Engineer: A loop tyrosine, met by several binder side chains, marks this site on PTS sugar transporter subunit IIA from Bacillota.

The target sequence is MLSDYFTENSVNLDVPANSPEEAIECAGRILVKEHKVAKPYVESMIENYHKLGSYIVIAPNIAMPHAAPGDYVYTPCVSFVRLSSPICFNHPTNDPVRFVFAVGARTGLAHLSMLKDLSKFLMNSENIETLSEIHSNSEFISLLKKGGKENEGD

The starting nanobody is QVKLEESGGGSVQAGGSLRLSCAASGHSFYILDAGWFRQVPGKEREGVARINSLNGNTWYADSVRDRFTISQDNAKNTVYLQMNSLKLEDTAIYYCTLIVLDLDGDGKEYRVWGQGTQVTVSS

Predicted complex (target, then binder):
Amino acid sequence: MLSDYFTENSVNLDVPANSPEEAIECAGRILVKEHKVAKPYVESMIENYHKLGSYIVIAPNIAMPHAAPGDYVYTPCVSFVRLSSPICFNHPTNDPVRFVFAVGARTGLAHLSMLKDLSKFLMNSENIETLSEIHSNSEFISLLKKGGKENEGD
Amino acid sequence: QVKLEESGGGSVQAGGSLRLSCAASGHSFYILDAGWFRQVPGKEREGVARINSLNGNTWYADSVRDRFTISQDNAKNTVYLQMNSLKLEDTAIYYCTLIVLDLDGDGKEYRVWGQGTQVTVSS
């Protein structure tokens, strides 16, 4: 279940950032503060964005930064940041980005599974509209539980 | 470690069609993103089409929109570019590129490029 990766501590709403690198860092710092990843993982996510480009902007307004699975990730984890102002990640159609989901996994199979689960949730336009309107971290957690149930039947 | 084999290029008259194929081979990988770029000698390489393999979303350059279609067959690890209504301006070397996730080796994501295949459109 996607909701199993989040607590209220995994979420920051209305975060200022002036660049893709700052946005990725904000999302990555949540994972560091929760002791889910080592500090170098944040730099690895930024480096991955520089090397591989905007494919991490997987849907309109949404980036899913991540790095290679491995030893910097202590526990499979996801964080969510809603940016106070959208910023461009140089994606030809999905920019600007307002919603950032940083992902950490220990193995390639776990990594792929987490990316697929997030992608399913984020392709639902009602979920995306609600992300703009939530006012608390507990509302975000409630959305994940509802959205996960709606997508499991497929 | 993943290797790409491009095929389907060649010569065709204007108005004709070609289908490019890009078959990926390797051990235990997943294609995260796929695209086709093209290059006319003396010019910079330009993006033609992309597909996000996680959700199927596509993008096309304005010059090829409604004429070209990118698609993917996950069972065969193959990406296609169907090129219809070809124009003289479509003459170029076409390159397949993938971002792959290695599922068991070092677990890394890599960009891989094909060798390029020539497409020549004549009047």

How do they meet?

Analyst: All structures and binding effects here come from computational prediction, with nothing measured at the bench. Binder L32, D33 and I99 gather around target Y55, while binder E109 hydrogen-bonds to it and to target N48, H66 and H111. Binder Y30, L54, L101 and L103 cover a helical stretch from target G108 to K116. Each trial modifies the parent, the best design so far.

Engineer: What do L54Y and N55Y do in CDR2?

Analyst: Together they are expected to hurt badly. In the parent, L54 rests on target L115, while N55 hydrogen-bonds to the backbone of target I58 and lies against M123. The variant has no reliable pose. The rings may be too bulky, but neither swap is isolated.

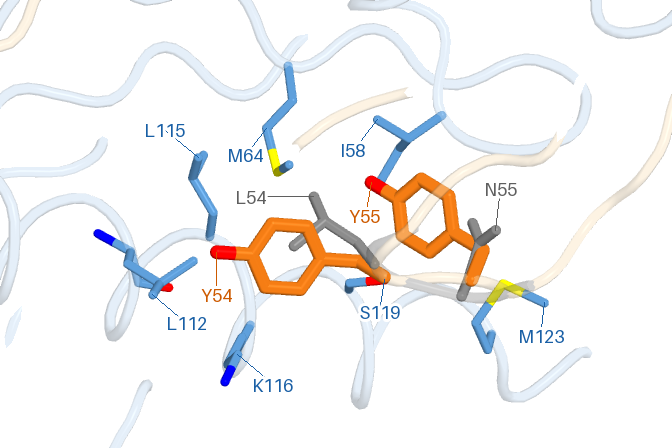
L54Y and N55Y are overlaid on the parent's pose near target I58, L115 and M123, with old side chains gray, new ones orange and target residues blue. These views use one predicted model apiece and draw its polar contacts as dashes; only those that persist from model to model count as bonds in the text.

Engineer: How about L32G with N57S?

Analyst: That is a large predicted loss. L32 in CDR1 leans on target Y55, whereas N57 in CDR2 only grazes target I58 and M123. Afterwards the binder cannot be placed with confidence. Glycine removes a nonpolar side chain and may loosen the loop, though serine could contribute.

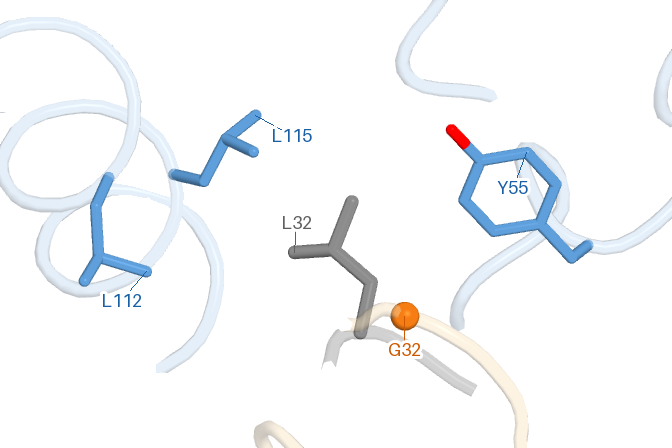
L32G is overlaid on the parent's pose beside target Y55, L112 and L115.

Engineer: And Y30L with L32W, both in CDR1?

Analyst: The calculation strongly disfavors them. The parent sets Y30 against target L112 and K116, and L32 against target Y55, but the variant's placement is uncertain. Leucine may cover the helix less well than a ring, or tryptophan may crowd the target tyrosine.

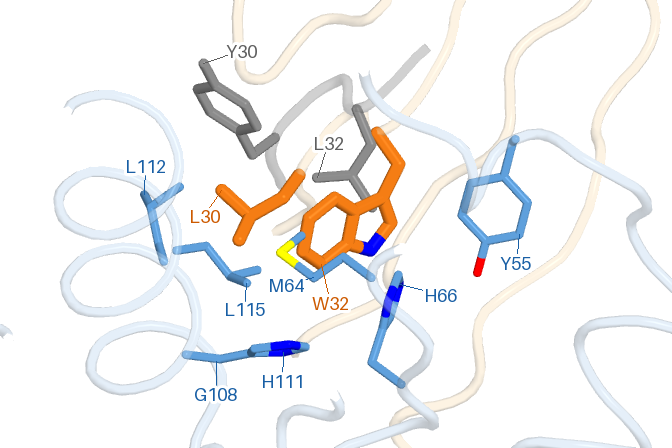
Y30L and L32W appear with target Y55, H66 and L112.

Engineer: What about N55Q alone?

Analyst: It is predicted to weaken binding sharply. Glutamine keeps the amide but adds a methylene, and no dependable pose results. The hydrogen bond to the backbone of target I58 probably calls for a shorter reach.

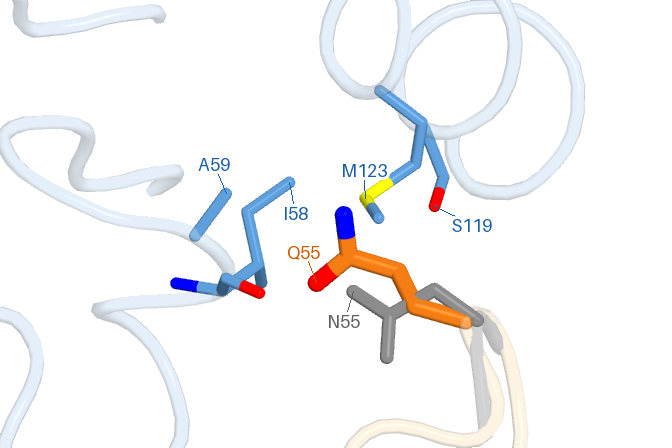
N55Q is overlaid on the parent's pose near target I58 and M123.

Engineer: How do Y30W and Y110F fare?

Analyst: This variant is expected to be a much weaker binder. Y30 lies on target L112 and K116, while Y110 in CDR3 just brushes target L52. A larger ring may fit the helix poorly, but without a trustworthy pose, the hydroxyl lost at binder position 110 also remains a suspect.

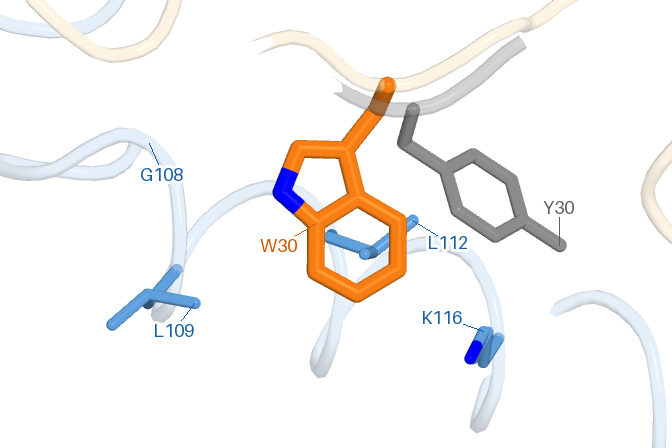
Y30W is overlaid on the parent's pose by target L112 and K116.

Engineer: What follows from N52V with I99Y?

Analyst: A steep predicted loss. I99 in CDR3 fits against target L52 and Y55, and N52 in CDR2 skims target Y55 and I58. The new contacts are unresolved. Tyrosine could overfill the isoleucine's space, or valine could disturb CDR2.

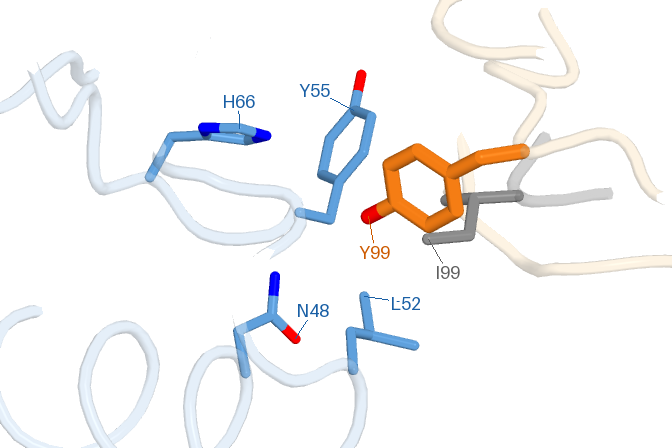
I99Y is shown with target N48, L52, Y55 and H66.

Engineer: And N55T with I99M?

Analyst: The pair is expected to hurt greatly. The parent holds target I58 and M123 through N55, and target L52 and Y55 through I99; the variant finds no convincing arrangement. Threonine changes the hydrogen-bonding group and methionine replaces a branched chain with a flexible one, but this trial cannot separate their effects.

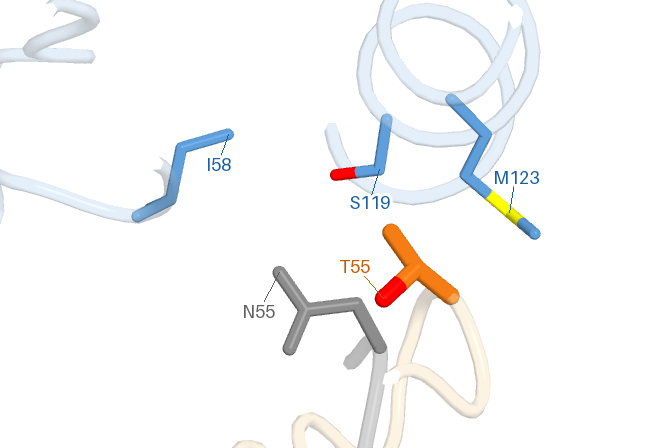
N55T is shown with target I58, S119 and M123.

Engineer: What do L101K and D106A do in CDR3?

Analyst: They are heavily disfavored by the calculation. L101 sits against target H111 and L112, while D106 hardly reaches target P69. No clear pose emerges, plausibly because lysine brings a charge into a largely nonpolar contact, though alanine may matter too.

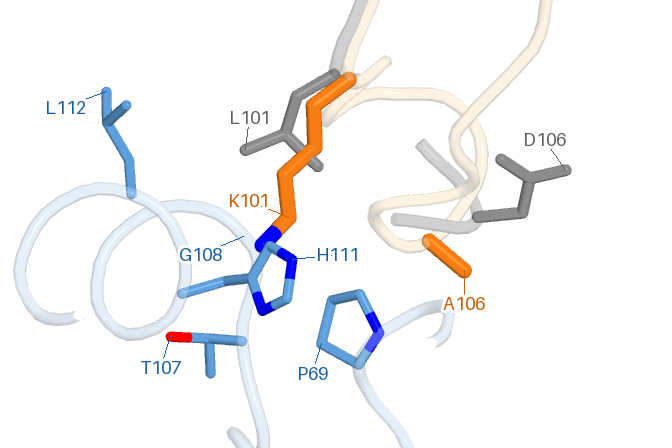
L101K and D106A are overlaid on the parent's pose near target P69, H111 and L112.

Engineer: How about L101G with G107S?

Analyst: These are predicted to weaken binding. The binder adopts a different pose, where the G101 backbone hydrogen-bonds to target K116 in place of leucine's packing against H111 and L112. Binder position 107 loses its faint contact with target A68 and P69. The new bond apparently does not compensate.

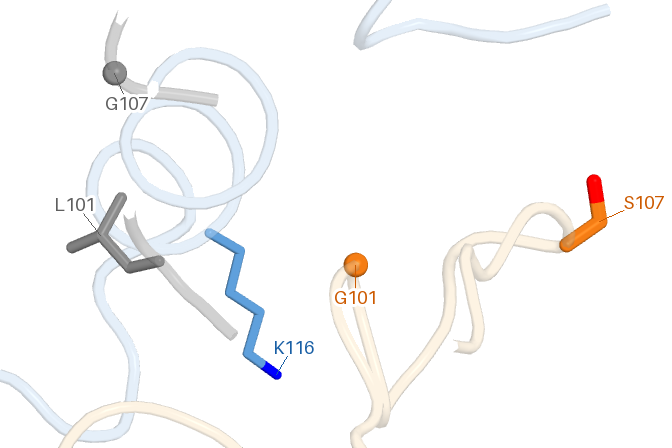
L101G and G107S are shown with target K116, the old binder overlaid on the new pose.

Engineer: And L103M by itself?

Analyst: The predicted loss is large. L103 in CDR3 nestles against target G108, L109 and L112, and methionine leaves the pose in doubt. Both are hydrophobic, so leucine's branched shape seems to matter.

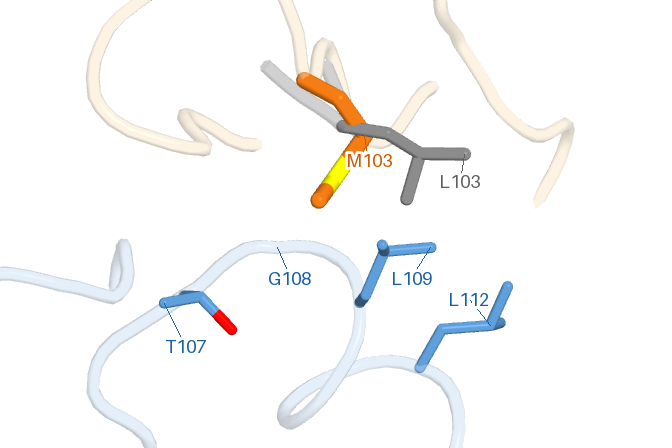
L103M is overlaid on the parent's pose beside target G108, L109 and L112.

Engineer: What does R111K do in CDR3?

Analyst: It is expected to help, and the variant becomes the parent. Arginine's hydrogen bond to the backbone of target L52 gives way to a light touch on target K51 and L52. Elsewhere, binder E109 now presses against target Y55, and binder L103 leaves target G108. The gain may come from that settling around Y55, since the local contacts do not explain it.

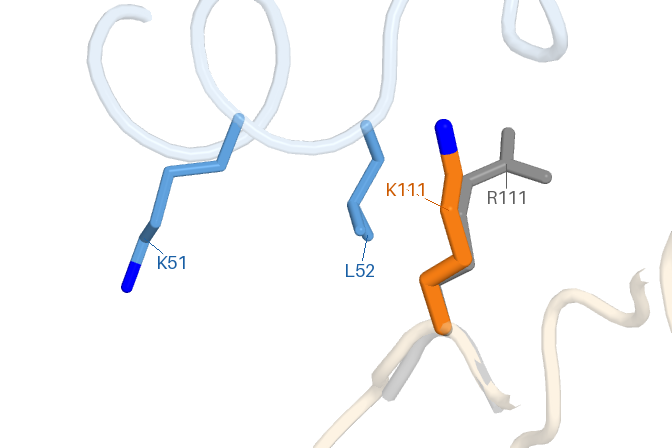
R111K appears beside target K51 and L52.

Engineer: What about D33E with N55T?

Analyst: The calculation favors them, and both carry forward. E33 in CDR1 meets target Y55 as aspartate does. T55 keeps the backbone hydrogen bond to target I58 and the M123 contact, and adds packing against I58, which suits a hydroxyl paired with a methyl group. Binder R50 and N52 also close in on target P92 and I58, respectively. This casts suspicion on I99M in the earlier pairing, although the parent differs.

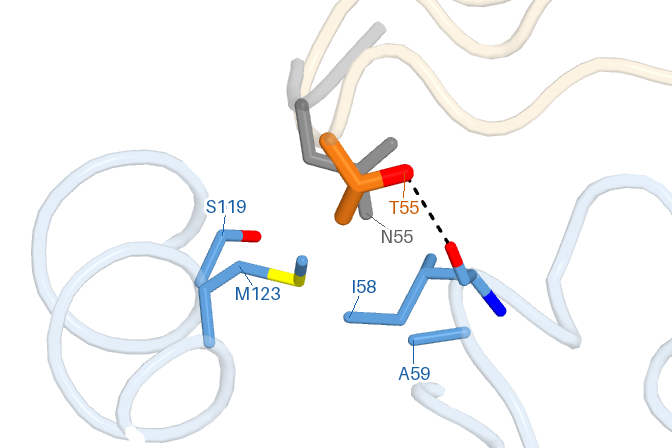
N55T appears with target I58, A59, S119 and M123.

Engineer: How do G105Q and D106G fare in CDR3?

Analyst: They are predicted to strengthen binding and join the parent. Q105 has no steady contact, where glycine grazes target T107 and G108. Binder position 106 shifts from brushing target A68 and P69 to brushing P69 and G108. The benefit may be indirect, through loop shape: binder L101 gains packing against target H111, and binder L103 regains target G108 while releasing L112.

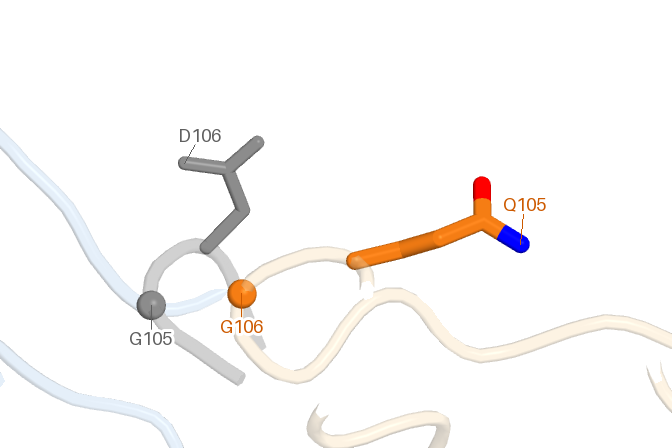
G105Q and D106G are shown with no target residue near enough to draw.

Engineer: And L32F?

Analyst: That is a predicted loss. In this parent, L32 only skims target Y55 and L115, whereas phenylalanine lies firmly against both. The contacts do not explain the result, a reminder that more contact need not mean a better fit.

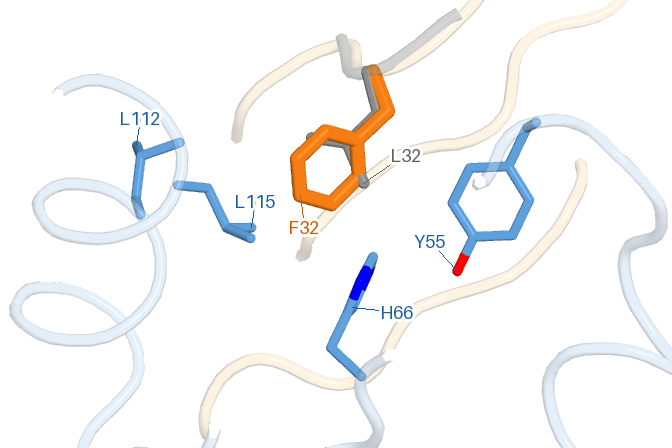
L32F is shown among target Y55, H66, L112 and L115.

Engineer: What happens with T55N and G106S?

Analyst: The variant is expected to be a far weaker binder, with no reliable pose. It gives up the threonine that fits target I58 and M123, along with a glycine near target P69 and G108. Lost packing, reduced loop freedom or both could be responsible.

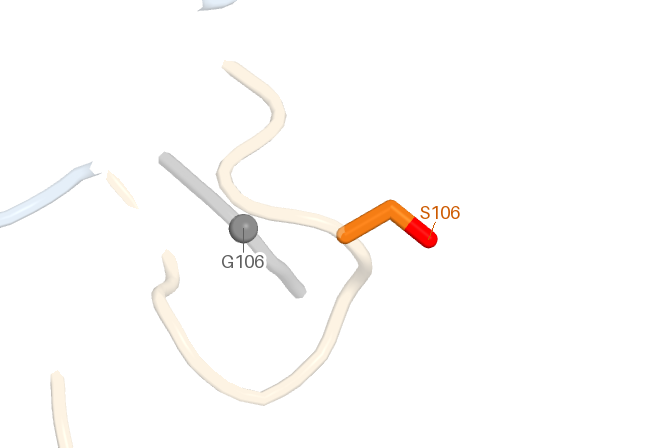
G106S is overlaid on the parent's pose, with no target residue near enough to draw.

Engineer: How about N52V with T55Y?

Analyst: They are expected to hurt severely. Binder N52 and T55 both lean on target I58, with T55 also bonding to its backbone, and the variant's placement is unresolved. Valine lacks asparagine's polar group, and tyrosine probably reaches too far to keep threonine's bond.

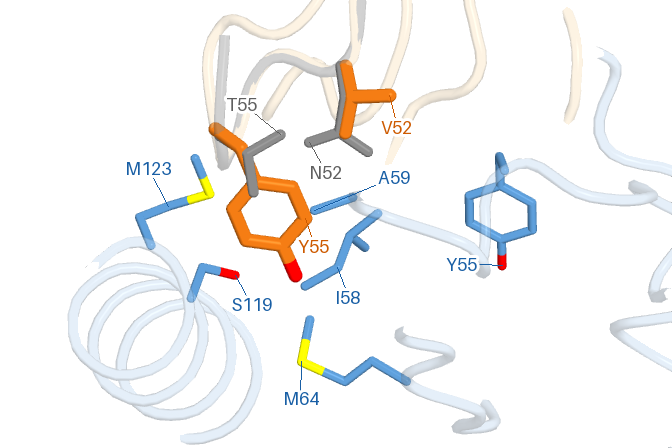
N52V and T55Y are overlaid on the parent's pose near target Y55, I58 and M123.

Engineer: And E33D?

Analyst: Predicted binding is essentially unchanged, so the parent keeps E33. Either acid rests against target Y55. This suggests that N55T supplies the gain in its pairing with D33E.

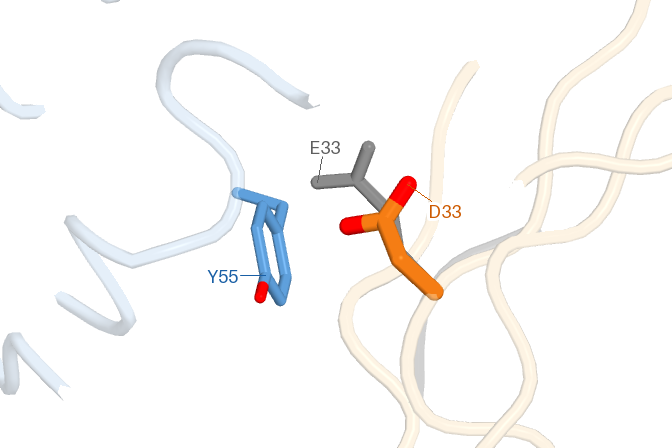
E33D appears beside target Y55.

Engineer: Which design comes out best overall?

Analyst: The one carrying D33E, N55T, G105Q, D106G and R111K. It is expected to be a much stronger binder than the start, with a confidently modelled interface.

Its sequence is QVKLEESGGGSVQAGGSLRLSCAASGHSFYILEAGWFRQVPGKEREGVARINSLTGNTWYADSVRDRFTISQDNAKNTVYLQMNSLKLEDTAIYYCTLIVLDLDQGGKEYKVWGQGTQVTVSS

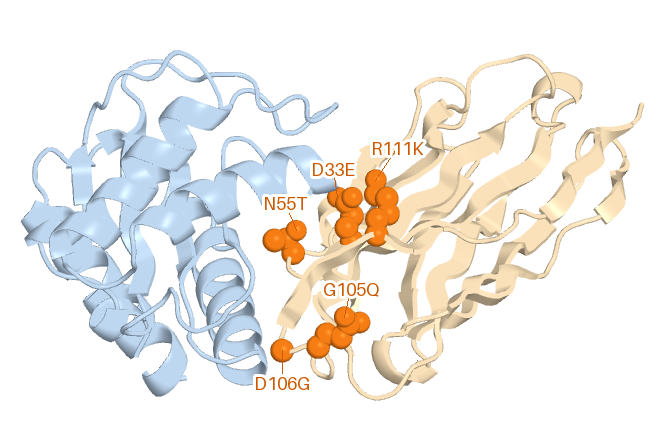
The final complex shows the target in pale blue and the binder in pale orange, with side chains that differ from the start as orange spheres.

Engineer: What does this target want from a binder?

Analyst: The predictions favor surrounding target Y55 with binder I99, either acid at position 33, and E109, which hydrogen-bonds to target Y55 and H66. Along the helical stretch they favor binder Y30 and leucines at 54, 101 and 103. Target I58 appears to suit a short polar side chain that also packs, as binder T55 does. Binder R50, N57 and W59 extend the interface over target S54 and P92 to N94, though their roles, like that of E109, are inferred from contacts.

At the edge, the calculation favors binder K111 and the Q105 and G106 pair. It disfavors glutamine at binder position 55, methionine at 103 and phenylalanine at 32. Paired swaps also caution, less directly, against adding large rings at the interface or replacing binder L101 with lysine or glycine.